Variants of a minibinder against ribosome maturation factor RimP

Target, RimP from Vulcanisaeta (possibly a single domain of it): MKSSLIQRELKALVDGVLKSLEVKSLRYTRVSVRDSKQGLEVSIKIYLESPIRFNSISEVIKVLTSKYGIAPSDIMIYAPHTRAIKLLFTLKR

Starting binder, 92 residues: MARFALKDGGYSARAEFPTKEEAAAASMALLDENADEPFEADIAIAAFRRVARQFSRKLGRKVKATIEPVPAEEDERELEEFREYRRRGRGQ

Predicted structure:
Amino acid sequence: MKSSLIQRELKALVDGVLKSLEVKSLRYTRVSVRDSKQGLEVSIKIYLESPIRFNSISEVIKVLTSKYGIAPSDIMIYAPHTRAIKLLFTLKR
Amino acid sequence: MARFALKDGGYSARAEFPTKEEAAAASMALLDENADEPFEADIAIAAFRRVARQFSRKLGRKVKATIEPVPAEEDERELEEFREYRRRGRGQ
């Protein structure tokens, strides 16, 4: 299980992708992992100064799908406003 | 049955596809074909509709794009969470 290890791993992965793309509007990422009957429910919140490009989201998704063996369609993209992006998915046991 | 979904600017958009492979392809087409655009409500919803039409033609059957308002309380919760993050000085 080790949700704190997964949280740190995911945060480092996402931060790494966004830094390599030189996303200057990035303020902070936060990862939450919750254990549930469906598996590990992951929420990745990306806080921004201004809207991120679709390409930046695409690169994060590609790395996540590659690392965890999930499909892009398994990840919900939620943008409640222009200064945040939230990625939601479940890792099955 | 597989699903592709996004939420943006007070709207939830989703489409269902016959296979997971097609849902995954649609997800990536949305992101790749609009690569240089800012991810904003109007742009994202338009891109979503365009991809659904594109795949409807490819599959020879209608891929229905469902776009619905997000309940106000969900939007307010997300905004308050963001405001709280800013008040706490950004994090690490």

The site has three parts. The binder's first strand pairs with the target backbone at Ile77 and Ala79. Its first helix and the following loop cover a largely hydrophobic patch formed by target Phe54, Ile57, Ile77 and Pro72. Its third helix lies across target Tyr28, Tyr47, Tyr78 and His81, with salt bridges to Lys45 and Lys86 of the target.

All structures and binding effects here are computed, so experiments might show something different. Each round makes one or two replacements in the binder and is compared with the baseline, the best design so far.

Round 1 combines G9F and N34M. Binder Gly9, in a loop, makes a backbone hydrogen bond to target Ala79, and Asn34, at the end of the first helix, rests against target Phe54. Predicted binding is weaker. The variant has no reliable placement, so its contacts cannot be read. The loop may need glycine's flexibility, but either replacement could be responsible.

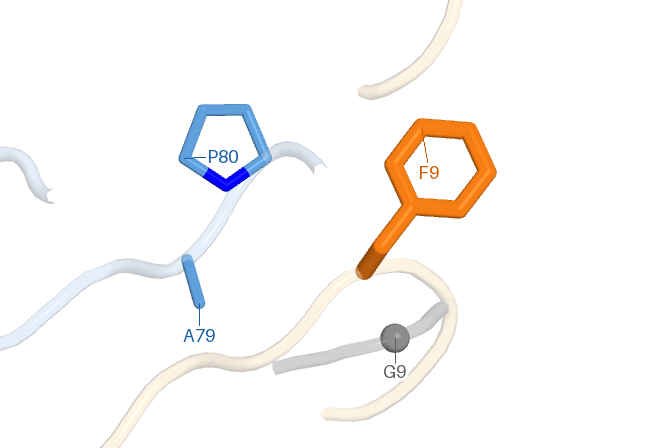
G9F beside target Ala79 and Pro80, with the old side chain in gray, the new one in orange and target residues in blue. These views use one predicted model apiece and draw its polar contacts as dashes; the text follows the consensus of the predictions, so the two can differ.

Round 2 pairs L31I with E40M. Leu31, in the binder's first helix, packs against target Ile57, Ser58 and Ile77, while the loop residue Glu40 lies on target Pro51. The modelled interaction gets weaker, and the binding geometry becomes uncertain. Isoleucine branches closer to the backbone than leucine and may fit less well, though its effect is not isolated.

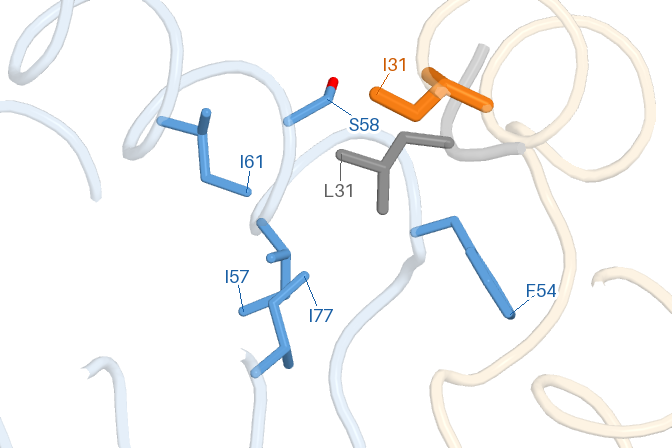
L31I among target Phe54, Ile57, Ser58, Ile61 and Ile77.

Round 3 tests A24E and D36E. Binder Ala24, in the first helix, touches target Pro72, and Asp36 forms a salt bridge from the loop to target Arg53. The pair is predicted to be harmful. Glu24 reaches target Ala71 as well as Pro72, Glu36 keeps the bridge, and binder Tyr85 gains a hydrogen bond to the backbone of target Arg27. These contacts do not explain the decline.

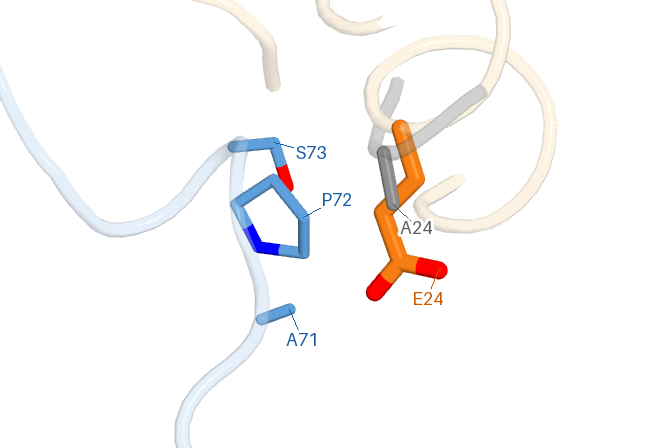
A24E next to target Ala71, Pro72 and Ser73.

Round 4 makes R3V and G91A. Arg3, on the binder's first strand, only grazes target Ser73, and binder Gly91 has no lasting contact. Predicted binding is about the same, so the baseline stays. Val3 brushes target Ile77, Ala91 remains free, and binder Lys7 loses its packing on target Tyr78. Both replaced positions appear peripheral.

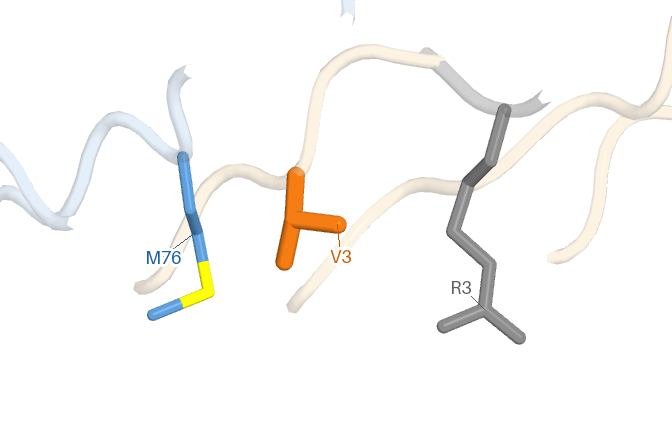
R3V near target Met76, with the old binder laid onto the new pose.

Round 5 brings R3Q together with Y85W. Binder Arg3 has only its glancing contact, whereas Tyr85, in the third helix, lies against target Tyr28 and Tyr47. The replacements are predicted to be harmless but bring no gain. Gln3 has no steady partner, and Trp85 meets target Tyr28 and Arg30. Binder Leu79 and Phe82 leave target His81, and Phe82 also leaves target Arg83. The larger ring may simply trade one set of contacts for another.

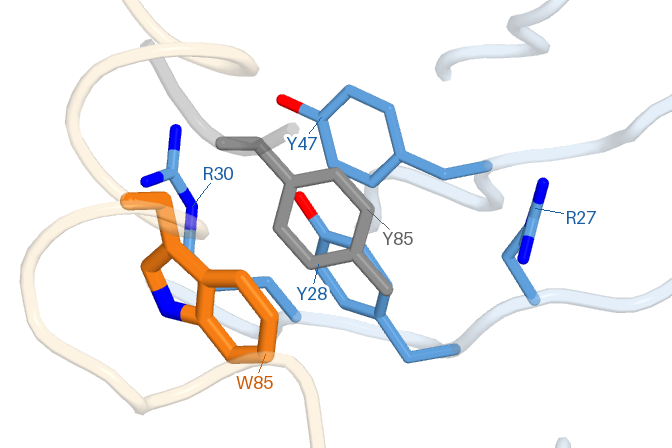
Y85W with target Arg27, Tyr28, Arg30 and Tyr47.

Round 6 is L31V alone, at the leucine that sits on target Ile57, Ser58 and Ile77. Predicted binding is much weaker, with no dependable pose. Valine is shorter and less suited to a helix, so it probably fills this hydrophobic patch poorly.

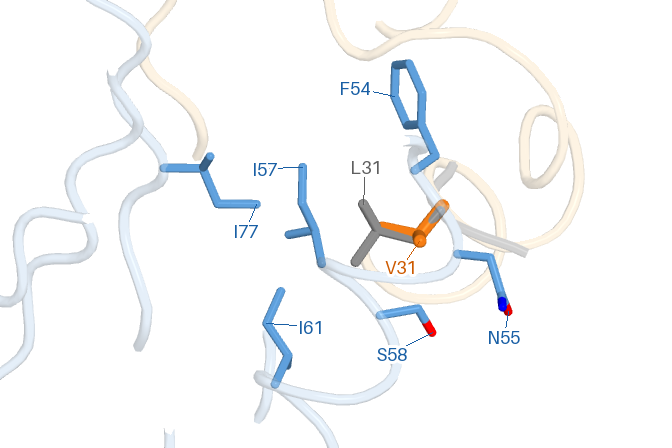
L31V facing target Phe54, Ile57, Ser58 and Ile77.

Round 7 combines L31V with E81L. Binder Leu31 covers the same patch, and Glu81, in the third helix, forms a salt bridge with target Lys45. The modelled interaction gets much weaker, and the binder cannot be placed with confidence. Leucine cannot form that bridge, but L31V alone already gives a large decline, so the cost of E81L is unknown.

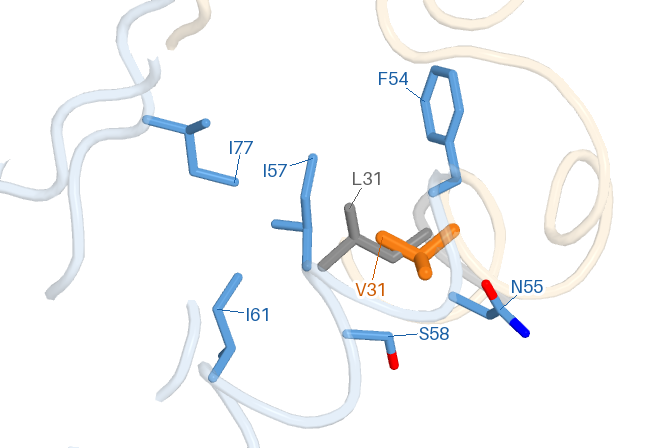
L31V surrounded by target Phe54, Asn55, Ile57, Ser58, Ile61 and Ile77.

Round 8 makes A24S and L30M, both in the first helix. Ala24 touches target Pro72, and Leu30 just reaches target Phe54. Predicted binding is stronger, and both replacements enter the baseline. Ser24 keeps the proline contact and hydrogen bonds to the backbone and side chain of target Ser73. Met30 skims target Phe54 and Ile77, and binder Leu31 now also packs against that phenylalanine. A small hydroxyl group finding polar partners is a plausible reason, although the methionine may contribute.

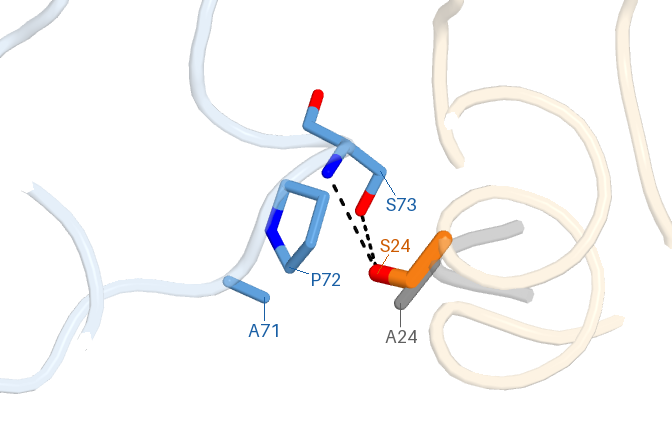
A24S beside target Ala71, Pro72 and Ser73.

Round 9 tries M30F, where the methionine lightly touches target Phe54 and Ile77. The modelled interaction is essentially unchanged, and Met30 stays. Phe30 packs against target Phe54, but binder Leu31 loses its own contact with that ring, so the two effects may cancel.

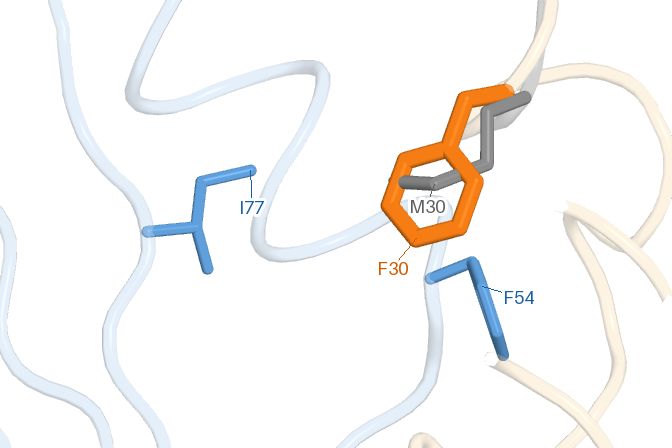
M30F with target Phe54 and Ile77.

Round 10 pairs A5L with L31I. In the baseline, Ala5 of the binder's first strand makes a backbone hydrogen bond to target Ile77, and Leu31 contacts target Phe54, Ile57, Ser58 and Ile77. The combination is predicted to be very harmful. Leu5 holds no stable contact, Ile31 keeps only target Phe54 and Ser58, and binder Asp32 loses its hydrogen bond to that serine. Losing both target isoleucines suggests that leucine's shape matters at binder position 31, though disturbed strand pairing could add to the damage.

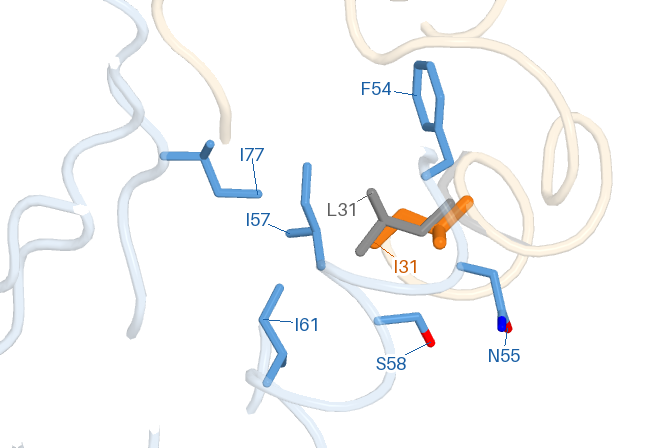
L31I against target Phe54, Ile57, Ser58 and Ile77.

Round 11 tests M30W, at the methionine on the fringe of target Phe54 and Ile77. Predicted binding hardly moves, and the baseline stands. Trp30 settles on target Ile77, and binder Met28, Phe39 and Ala44 gain contacts. Meanwhile binder Leu31, Asp32 and Tyr85 lose links to target Phe54, Ser58 and Tyr47, respectively. Position 30 seems to accept large hydrophobic groups without profiting from the bulk.

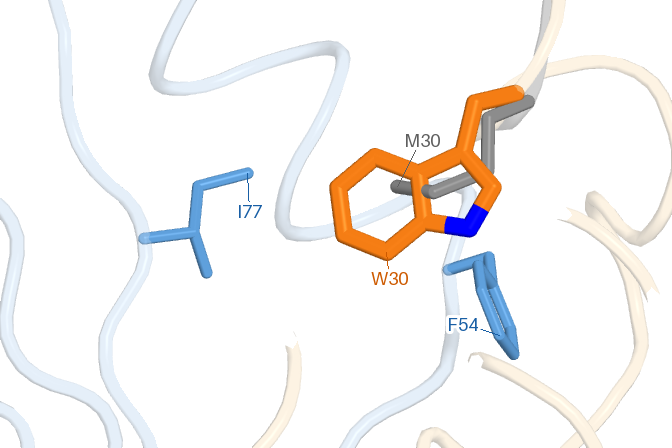
M30W near target Phe54 and Ile77.

Round 12 makes E74F in the third helix, where the glutamate has no steady contact with the target. It is predicted to be neutral and is not kept. Phe74 lies against target Tyr78, and binder Met28 and Ala35 gain packing, while binder Tyr85 leaves target Tyr28. The added aromatic contact may be offset further along the helix.

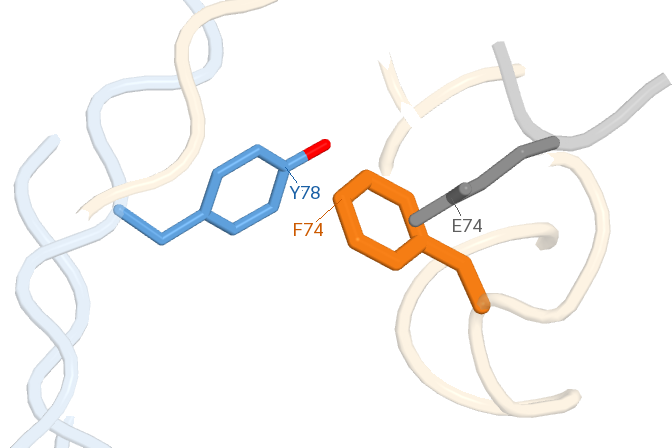
E74F beside target Tyr78, with the old binder superimposed on the new pose.

Round 13 combines N34Y and I43A. Binder Asn34 and Ile43, the latter in the second helix, both rest on target Phe54. The modelled interaction gets weaker. Both new residues still touch that ring, and binder Ala44 joins them, but binder Leu31 loses it and Asp32 loses its hydrogen bond to target Ser58. Redistributing bulk around the ring may shift the first helix.

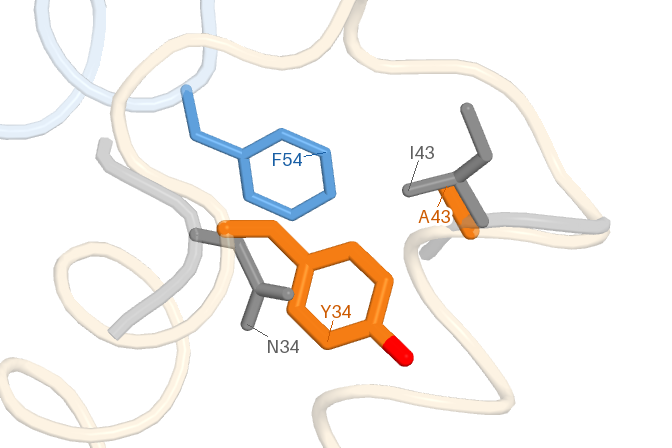
N34Y and I43A around target Phe54.

Round 14 is N34L alone, at the asparagine next to target Phe54. Predicted binding is far weaker, and no trustworthy pose emerges. An aromatic neighbour does not guarantee that a hydrophobic residue will fit. Asparagine often supports the turn at a helix end, and here it may set up the binder loop that follows.

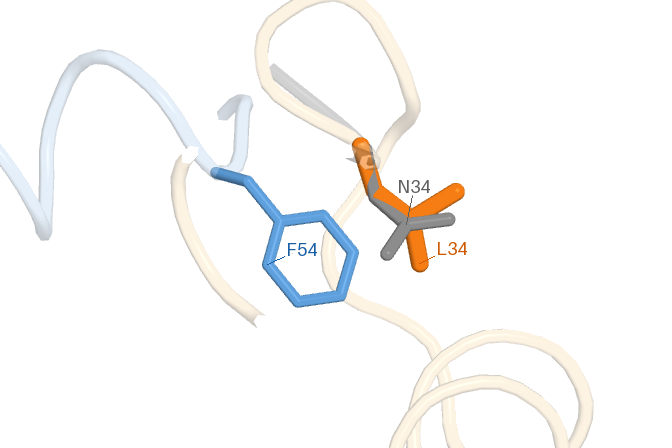
N34L next to target Phe54.

Round 15 tests E40V and D75Y. Binder Glu40 lies on target Pro51, and Asp75, in the third helix, only skims target Tyr78 and Pro80 in this baseline. The pair is predicted to be helpful and is carried forward. Val40 stays on target Pro51, Tyr75 grazes target Pro80, and binder Lys7 gains packing on target Met76. Uncharged side chains may suit these proline surfaces better than carboxylates, but the contacts change little and neither replacement can be credited alone.

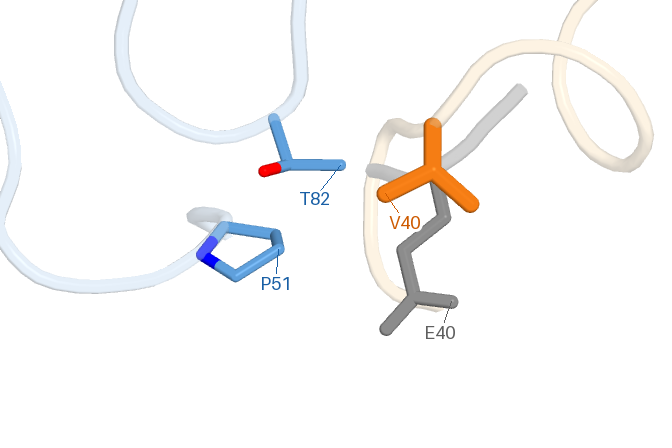
E40V with target Pro51 and Thr82.

Round 16 makes E78Q and Y85F in the third helix. Glu78 packs against target Tyr78, Pro80 and Lys86, forming a salt bridge with the lysine. Tyr85 touches target Arg27, Tyr28 and Tyr47 and hydrogen bonds to the arginine. Predicted binding is weaker. Gln78 retains only target Tyr78, and Phe85 only target Tyr28 and Tyr47. The binder's first strand also rearranges, with Lys7 losing its backbone bond to target Ile77. The missing charge, the missing hydroxyl or both could be the cause.

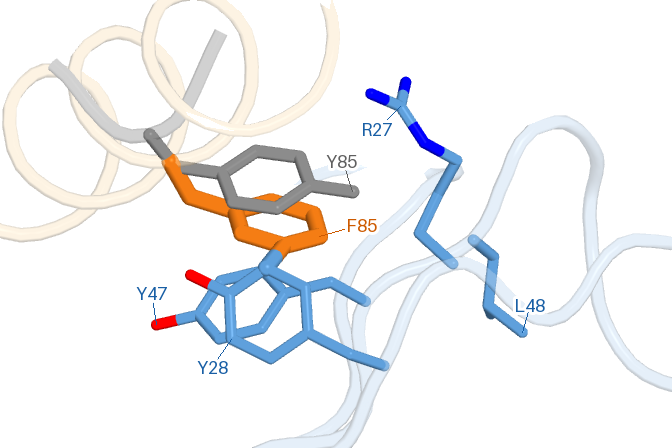
Y85F among target Arg27, Tyr28, Tyr47 and Leu48.

Round 17 pairs N34I with E37L. Binder Asn34 and the loop residue Glu37 both contact target Phe54, and Glu37 also bonds to it backbone to backbone. The modelled interaction gets much weaker, leaving the pose unresolved. This fits a preference for asparagine at position 34, although E37L may share the blame.

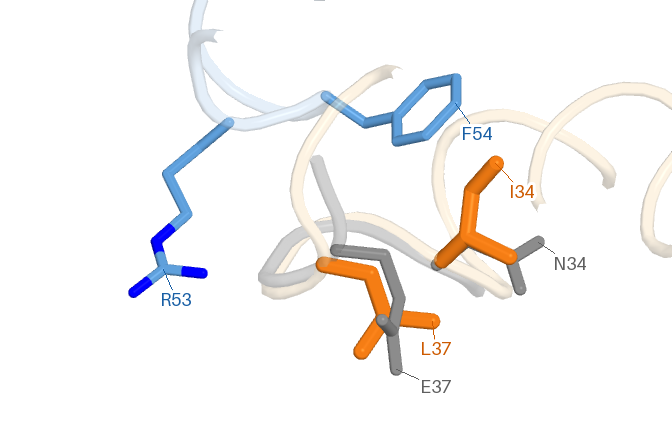
E37L and N34I near target Arg53 and Phe54.

Round 18 tries D8V in the first strand, where the aspartate lightly touches target Tyr78, Ala79 and Pro80. Predicted binding is much stronger, and the variant becomes the baseline. Val8 itself only brushes target Ala79. Binder Asp32 and Glu81 gain salt bridges to target Lys62 and Lys86, respectively, and binder Phe39 exchanges target Ile85 for Ile52. Binder Lys7 and Tyr85 lose packing on target Met76 and Arg27. The local contacts do not explain so large a gain. Valine favors strands, so it may steady the segment that pairs with the target.

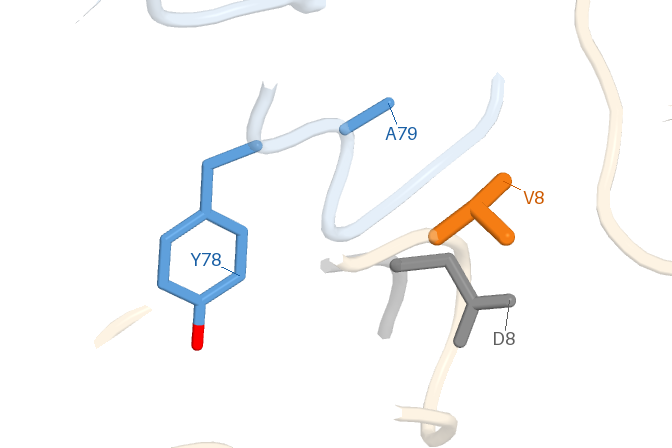
D8V beside target Tyr78 and Ala79.

The best design overall carries D8V, A24S, L30M, E40V and D75Y, and its predicted binding is much stronger than that of the start.

Its sequence: MARFALKVGGYSARAEFPTKEEASAASMAMLDENADEPFVADIAIAAFRRVARQFSRKLGRKVKATIEPVPAEEYERELEEFREYRRRGRGQ

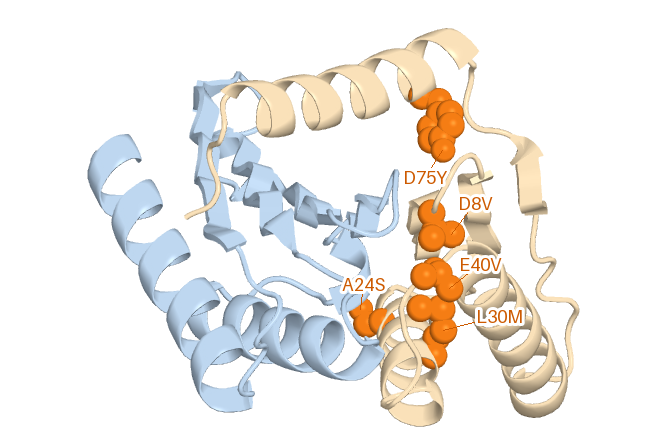
The whole final complex, with the target in pale blue, the binder in pale orange and the side chains that differ from the start as orange spheres.

The predictions favor a binder that fits closely around target Phe54, Ile57 and Ile77. Binder Leu31 and Phe39 cover this patch, with Asn34 and Ile43 beside the phenylalanine. Isoleucine or valine at position 31 and hydrophobic or aromatic residues at position 34 are best avoided, since every variant containing one has weaker predicted binding. Phe39 is never varied, so its role rests on contacts alone.

Around this centre, the predictions favor a strand paired with target Ile77 and Ala79, with valine rather than aspartate at binder position 8 and probably glycine at 9. Evidence from paired replacements supports a small hydrogen-bonding serine at 24 with methionine at 30, and uncharged valine and tyrosine at 40 and 75. It also supports keeping binder Glu78 opposite target Lys86 together with Tyr85 against target Tyr28 and Tyr47. Extra aromatic bulk at binder positions 30 or 74 adds local contact but no predicted benefit.